# Fitting an antibody to the loops of an HNH endonuclease

A tryptophan sits in a loop of this bacterial HNH endonuclease, in a site it shares with several arginines and serines. The binder designed against that site is an antibody Fv.

Target sequence: MNTENKTFNIVEAAKAQKQYCDENPSPHFAPTSGRCWSCSRNIYEAVNHKGSEWNGVKYPDYVTGISVEKAGRELVTGCPHCNRSYCD

Starting Fv: VH: QVQLQQSGPRLVRPSQTLSLTCAISGDSISSGDAILSWIRQSPSRGLEWLGRTILYLGWRNKYAVSVESRITVNPDTSRNQFTLQLNSVTPEDTALYYCARQDADIETNELTFYWGQGTLVTVSS VL: QSALTQPASVSGSPGQSITISCTGTSSLVGDNVAVHWYQQHPDKAPKVLLYEDSKRASGVSSRFSGSKSGNTASLTISGLQAEDQADYHCQSVDSGGEWVFGGGTKLTVL

In silico complex, binder last:
Amino acid sequence: MNTENKTFNIVEAAKAQKQYCDENPSPHFAPTSGRCWSCSRNIYEAVNHKGSEWNGVKYPDYVTGISVEKAGRELVTGCPHCNRSYCD
Amino acid sequence: QVQLQQSGPRLVRPSQTLSLTCAISGDSISSGDAILSWIRQSPSRGLEWLGRTILYLGWRNKYAVSVESRITVNPDTSRNQFTLQLNSVTPEDTALYYCARQDADIETNELTFYWGQGTLVTVSS
Amino acid sequence: QSALTQPASVSGSPGQSITISCTGTSSLVGDNVAVHWYQQHPDKAPKVLLYEDSKRASGVSSRFSGSKSGNTASLTISGLQAEDQADYHCQSVDSGGEWVFGGGTKLTVL
């Protein structure tokens, strides 16, 4: 999953979400620029998070962000970084 | 080239409404994902964000909890300006008031910040 | 009692480097939240120096740099100059969408 089909590109993801919304009967909820008005990060930019250790268990590094592929196939309704909803 | 020019009274009596205007030149207030804010500054509290409006499925406001019962931010697209109204002022509302605009550029992923010149408002009898 | 804590003052001599810290909870300074830095000279509006922790605003000297580790963001000014004497503010946005400013740091260049 993580090594397949994940392209992070702000301009292309924004275009993909616009095209998705033009082709489907839903409002464009995501900010046009991708800039989250809550956390200031761009929702289409990859943000790396260091893994952690808790109670003796190690958790792996992970990435948040909306890929071009995801933006092209589904409605974006929130920020992947801070979990702010844009559609409520 | 975007510029924010503030106007409004410098003296307001307690219990009255403080009204300030921020006129924008060089771009529309309805452009892109602009965030249009009011911020004030006093020696005792430093910089204090009061609220903002954004054009996002209609104009949408968010206010600081400390003033939300008394504040209104109003965009006016025909005059390319936005206003602050703060009701029932007390001497603790004495401050230097700023309007601010934050723009996002999708091509460069840059943020650009613009501030008005500031208006010192004194609340006194 | 600001939710973002900065030292009240910092001083340095011309040519030196200084660092100004900004500390808060993970919801204010963590990996998912951008911290911005503003410079404010007397009688002037704040001017953004850094946005998103470390990105320099247009026209800002490379002597200004930013970093973030744990729940602390840092502004570093290298090659200190007399013109750097000003107030410096950090700012982020809380989980409710409110902007939060640090208490500010007065930098004195001796």

All structures and binding effects here are computed, not measured. HC and LC mark the antibody's heavy and light chains, each numbered sequentially, and unprefixed residues belong to the target. Each mutant is built from and compared with the reference, the best design so far.

## 1. What does HC D33Y/HC E107I/LC A34N do?

Prediction: It is severely damaging. The model cannot place the antibody reliably, so the new contacts are unknown. In the reference, HC D33 hydrogen-bonds to T32 and S33, HC E107 grazes V11, and LC A34 makes a backbone bond with C39. No single replacement can be blamed.

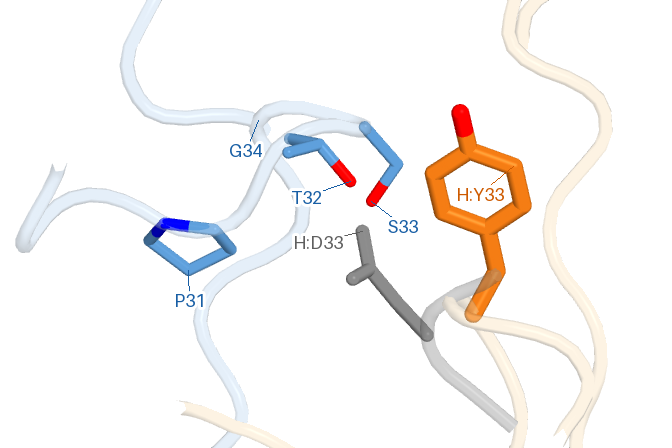
HC D33Y near target P31, T32 and S33, with the old side chain gray, the new one orange and the target blue. These views use one predicted model apiece and draw its polar contacts as dashes; a bond that most other predictions lack is treated as absent in the text.

## 2. How does HC I106D fare?

Prediction: Affinity is far lower, and no dependable complex emerges. HC I106, in CDR-H3, rests against S33. A charged aspartate probably suits this spot poorly because nonpolar I10, V11 and A14 lie nearby.

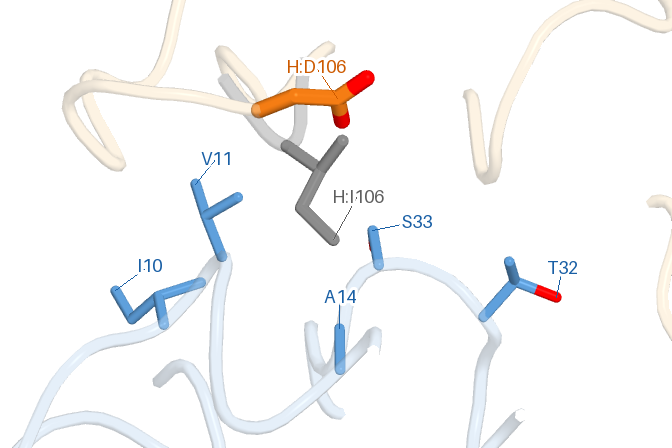
HC I106D beside target I10, V11, A14 and S33.

## 3. What follows from LC G97D?

Prediction: It boosts binding, and this mutant becomes the reference. The CDR-L3 glycine only brushes S38 and R84. Aspartate hydrogen-bonds to S38 and forms a salt bridge with R84, so the gain likely comes from one carboxylate serving both a hydroxyl and a positive charge.

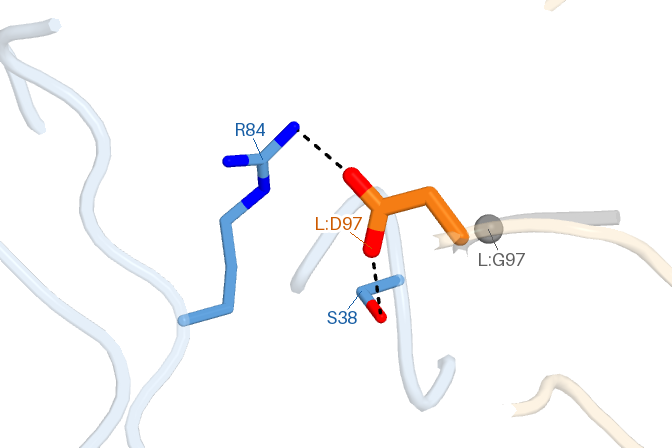
LC G97D with target S38 and R84.

## 4. Does LC K55R matter?

Prediction: It is tolerated without gain, and the reference stays. In CDR-L2, either side chain pairs with E45 while sitting near the like-charged R35. A new hydrogen bond from LC D31 to H49 brings no evident benefit.

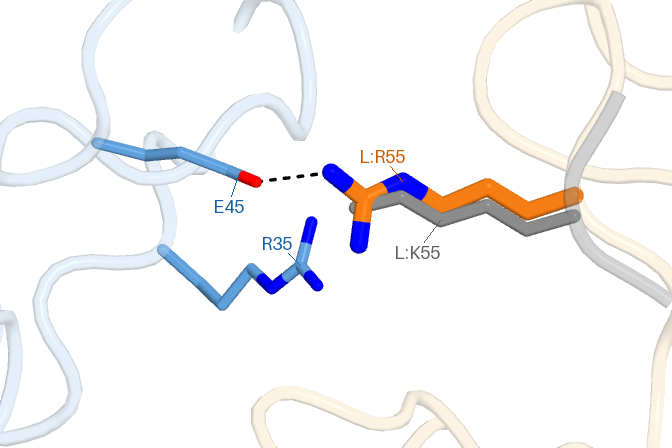
LC K55R with target R35 and E45.

## 5. What happens with HC D33I?

Prediction: The complex is strongly destabilized. The CDR-H1 aspartate hydrogen-bonds to the backbone of T32 and S33 and to the S33 hydroxyl. Isoleucine's side chain cannot make such bonds and finds no lasting contact, which plausibly explains the loss.

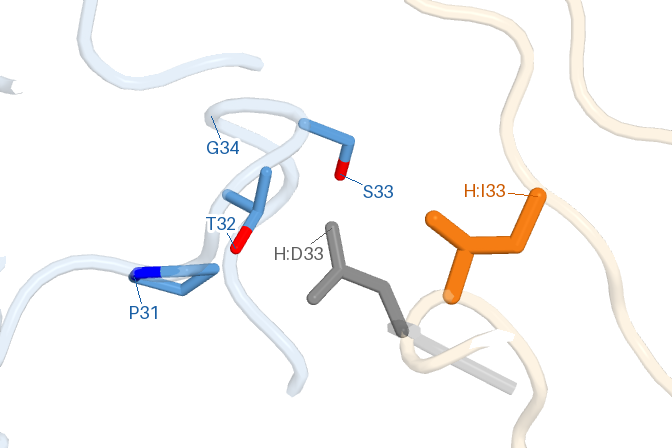
HC D33I beside target P31, T32 and S33.

## 6. What does HC G32D do?

Prediction: Affinity is about the same, so the reference keeps glycine. That CDR-H1 residue has no consistent target contact, and aspartate only skims T32, apparently too lightly to matter.

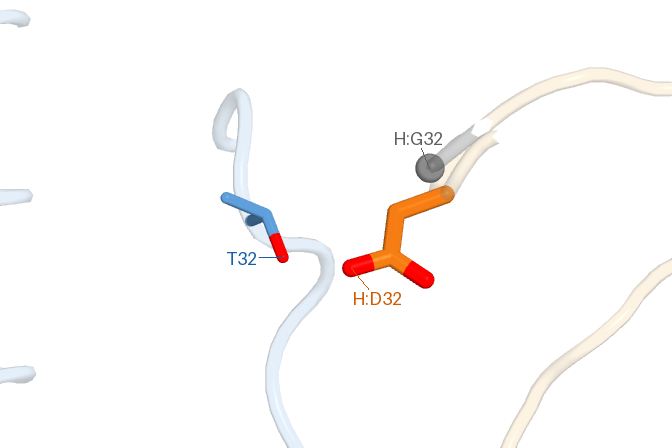
HC G32D near target T32.

## 7. How does LC N32P/LC A34N/LC D97G fare?

Prediction: Binding is greatly diminished, with no trustworthy placement of the antibody. In the reference, LC N32 bonds to H49 and leans on H81, while LC A34 lightly touches C39, S40 and R41. Removing LC D97 undoes mutant 3's gain. LC A34N appears in both heavily damaged triples so far, but its own effect is not isolated.

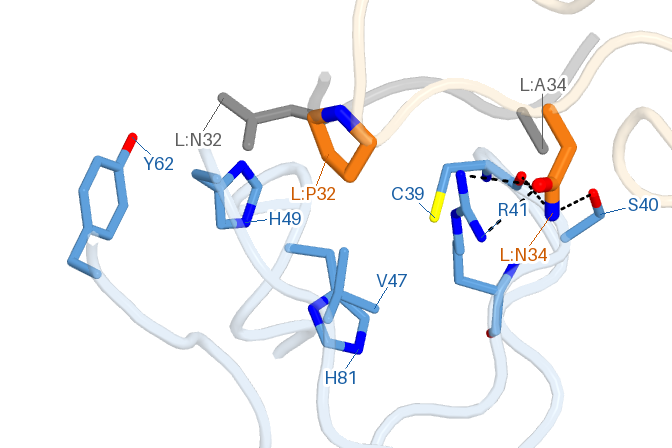
LC N32P/LC A34N near target C39, R41, H49 and H81.

## 8. Does HC S31G matter?

Prediction: It is neutral and is not carried forward. Neither residue holds a target contact from this CDR-H1 position. The hydrogen bond between LC N32 and H49 disappears at no apparent cost.

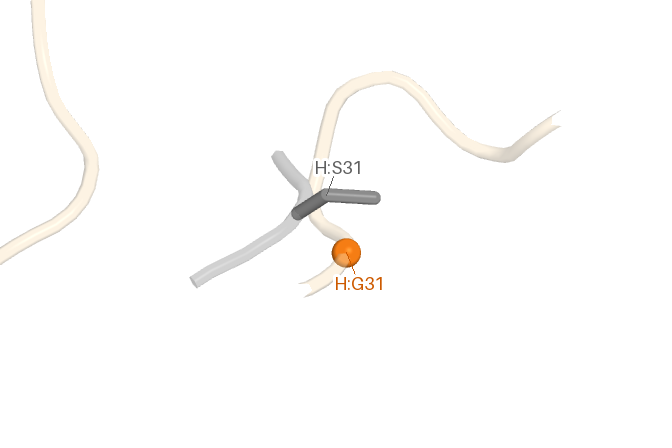
HC S31G, with no target residue close enough to draw.

## 9. What follows from HC G32D/HC I106L/LC W99Q?

Prediction: The combination is advantageous, and all three replacements enter the reference. HC L106 keeps isoleucine's contacts with I10, A14 and S33 and adds V11. HC D32 now settles against T32, while neither residue at LC 99 engages the target consistently.

Leucine's different branching may fit the nonpolar helix surface better. HC G32D was neutral alone, but the credit here cannot be assigned to one replacement.

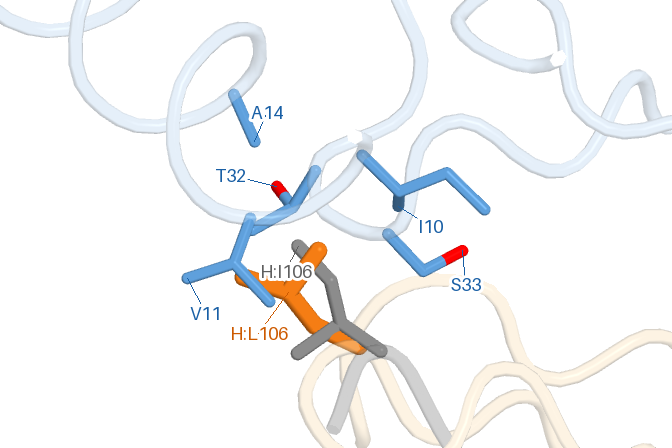
HC I106L beside target I10, V11, A14 and S33.

## 10. What happens with HC D32T/LC N32M/LC G96L?

Prediction: The set is tolerated, leaving the reference unchanged. HC T32 only grazes the target's T32, and LC 96 stays disengaged. LC M32 trades asparagine's hydrogen bonds to H49 and H81 for glancing contacts.

Nearby, LC D53 loses its salt bridge to R41, while LC E52 moves against R41 and LC D31 bonds to H49. These gains may offset the losses.

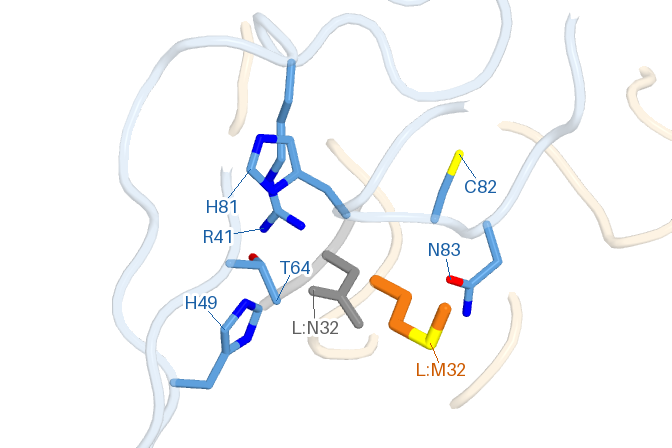
LC N32M among target R41, H49, H81 and C82.

## 11. What does HC L57Q do?

Prediction: Affinity hardly moves, and leucine stays. This CDR-H2 position exchanges packing against F29 for a hydrogen bond to the H28 backbone, and HC Y56 gains bonds to the backbone of H28 and A30. The polar contacts seem merely to repay the lost packing.

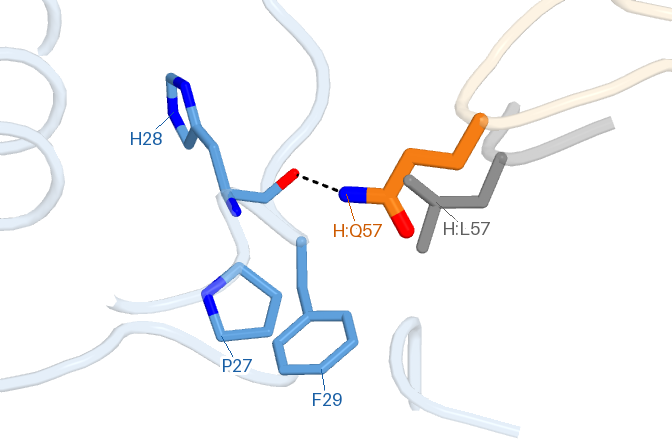
HC L57Q near target P27, H28 and F29.

## 12. How does HC D33P/HC I35R/HC L111F fare?

Prediction: It is highly damaging, and the modelled complex is too uncertain to read. Proline removes the HC D33 carboxylate, arginine puts a charge where HC I35 meets W37, and phenylalanine adds bulk where HC L111 meets R35. Mutant 5 suggests that losing the aspartate could suffice, though all three may contribute.

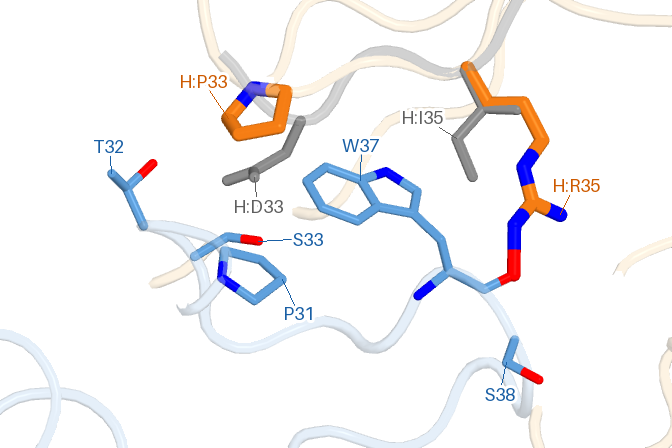
HC D33P/HC I35R near target T32, S33 and W37.

## 13. What follows from HC Y56H?

Prediction: It stabilizes the complex and joins the reference. The CDR-H2 tyrosine lies against F29 and Y86 and bonds to their backbones. Histidine instead bonds to the backbone of H28, F29 and A30 and nestles against P31 and W37.

The smaller ring, with two nitrogens available for hydrogen bonding, probably matches this loop more closely. The gain comes despite a lost salt bridge between LC K55 and E45.

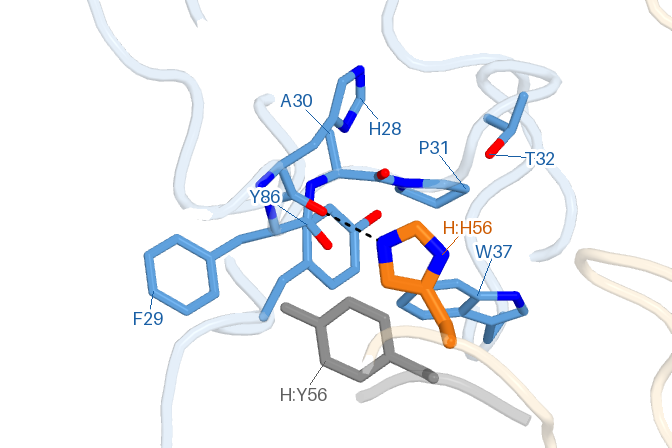
HC Y56H with target H28, F29, A30, P31, W37 and Y86.

## 14. What happens with HC D33I/HC H56Y/LC N32G?

Prediction: Affinity is lower, so the reference stands. HC I33 loses the bonds to T32 and S33. HC Y56 still bonds to H28 and A30 but lacks histidine's P31 contact. LC G32 gives up H49 and H81, and its backbone bonds to R41. Mutants 5 and 13 make both HC replacements likely contributors.

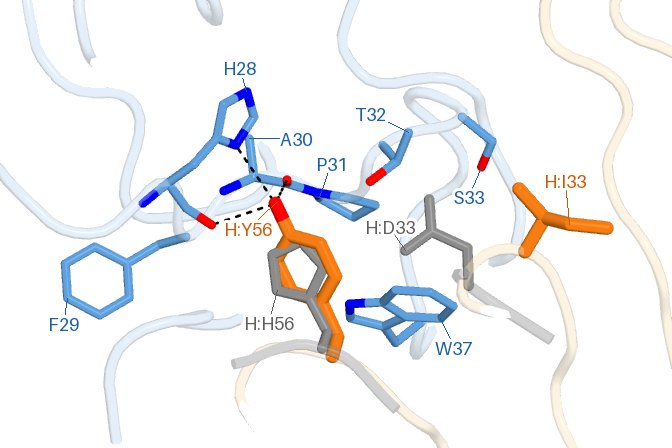
HC H56Y/HC D33I near target H28, A30, T32, S33 and W37.

## 15. Does LC K55R matter in this reference?

Prediction: Binding is essentially unchanged, and lysine stays. Arginine restores the salt bridge to E45 but remains near R35, where repulsion may offset the attraction.

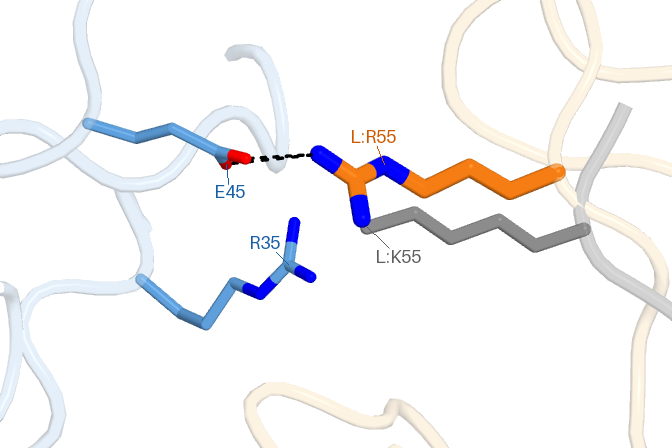
LC K55R beside target R35 and E45.

## What this target wants

The best design is mutant 13, which carries HC G32D/HC Y56H/HC I106L/LC G97D/LC W99Q. Its predicted affinity is far higher than the starting design's.

Final Fv: VH: QVQLQQSGPRLVRPSQTLSLTCAISGDSISSDDAILSWIRQSPSRGLEWLGRTILHLGWRNKYAVSVESRITVNPDTSRNQFTLQLNSVTPEDTALYYCARQDADLETNELTFYWGQGTLVTVSS VL: QSALTQPASVSGSPGQSITISCTGTSSLVGDNVAVHWYQQHPDKAPKVLLYEDSKRASGVSSRFSGSKSGNTASLTISGLQAEDQADYHCQSVDSGDEQVFGGGTKLTVL

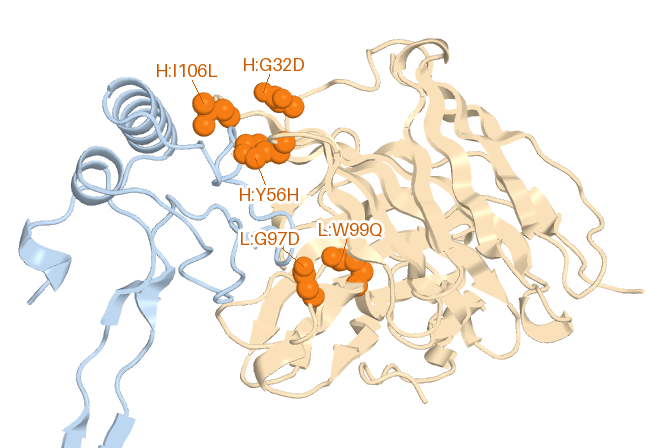
The final complex, with the target pale blue, the binder pale orange and side chains that differ from the start as orange spheres.

The predictions favor compact polar side chains facing the target's loop backbone: aspartate at HC 33 for T32 and S33, and histidine at HC 56 for H28 through A30. They also favor aspartate at LC 97 for S38 and R84, and a hydrophobic residue such as leucine at HC 106 for I10, V11 and A14.

In the final model, HC I35 and HC I54 press against W37, HC N109 bonds to R35, N42 and E45, and LC E52 and LC D53 pair with R35 and R41 respectively. LC Q99 reaches the S38 backbone. None of these positions is tested alone.

HC 31, HC 32, HC 57 and LC 55 appear forgiving. The clearest things to avoid are a nonpolar replacement at HC 33 and a negative charge at HC 106. Asparagine at LC 34, proline at LC 32, arginine at HC 35 and phenylalanine at HC 111 are suspect only as parts of combinations predicted to be damaging.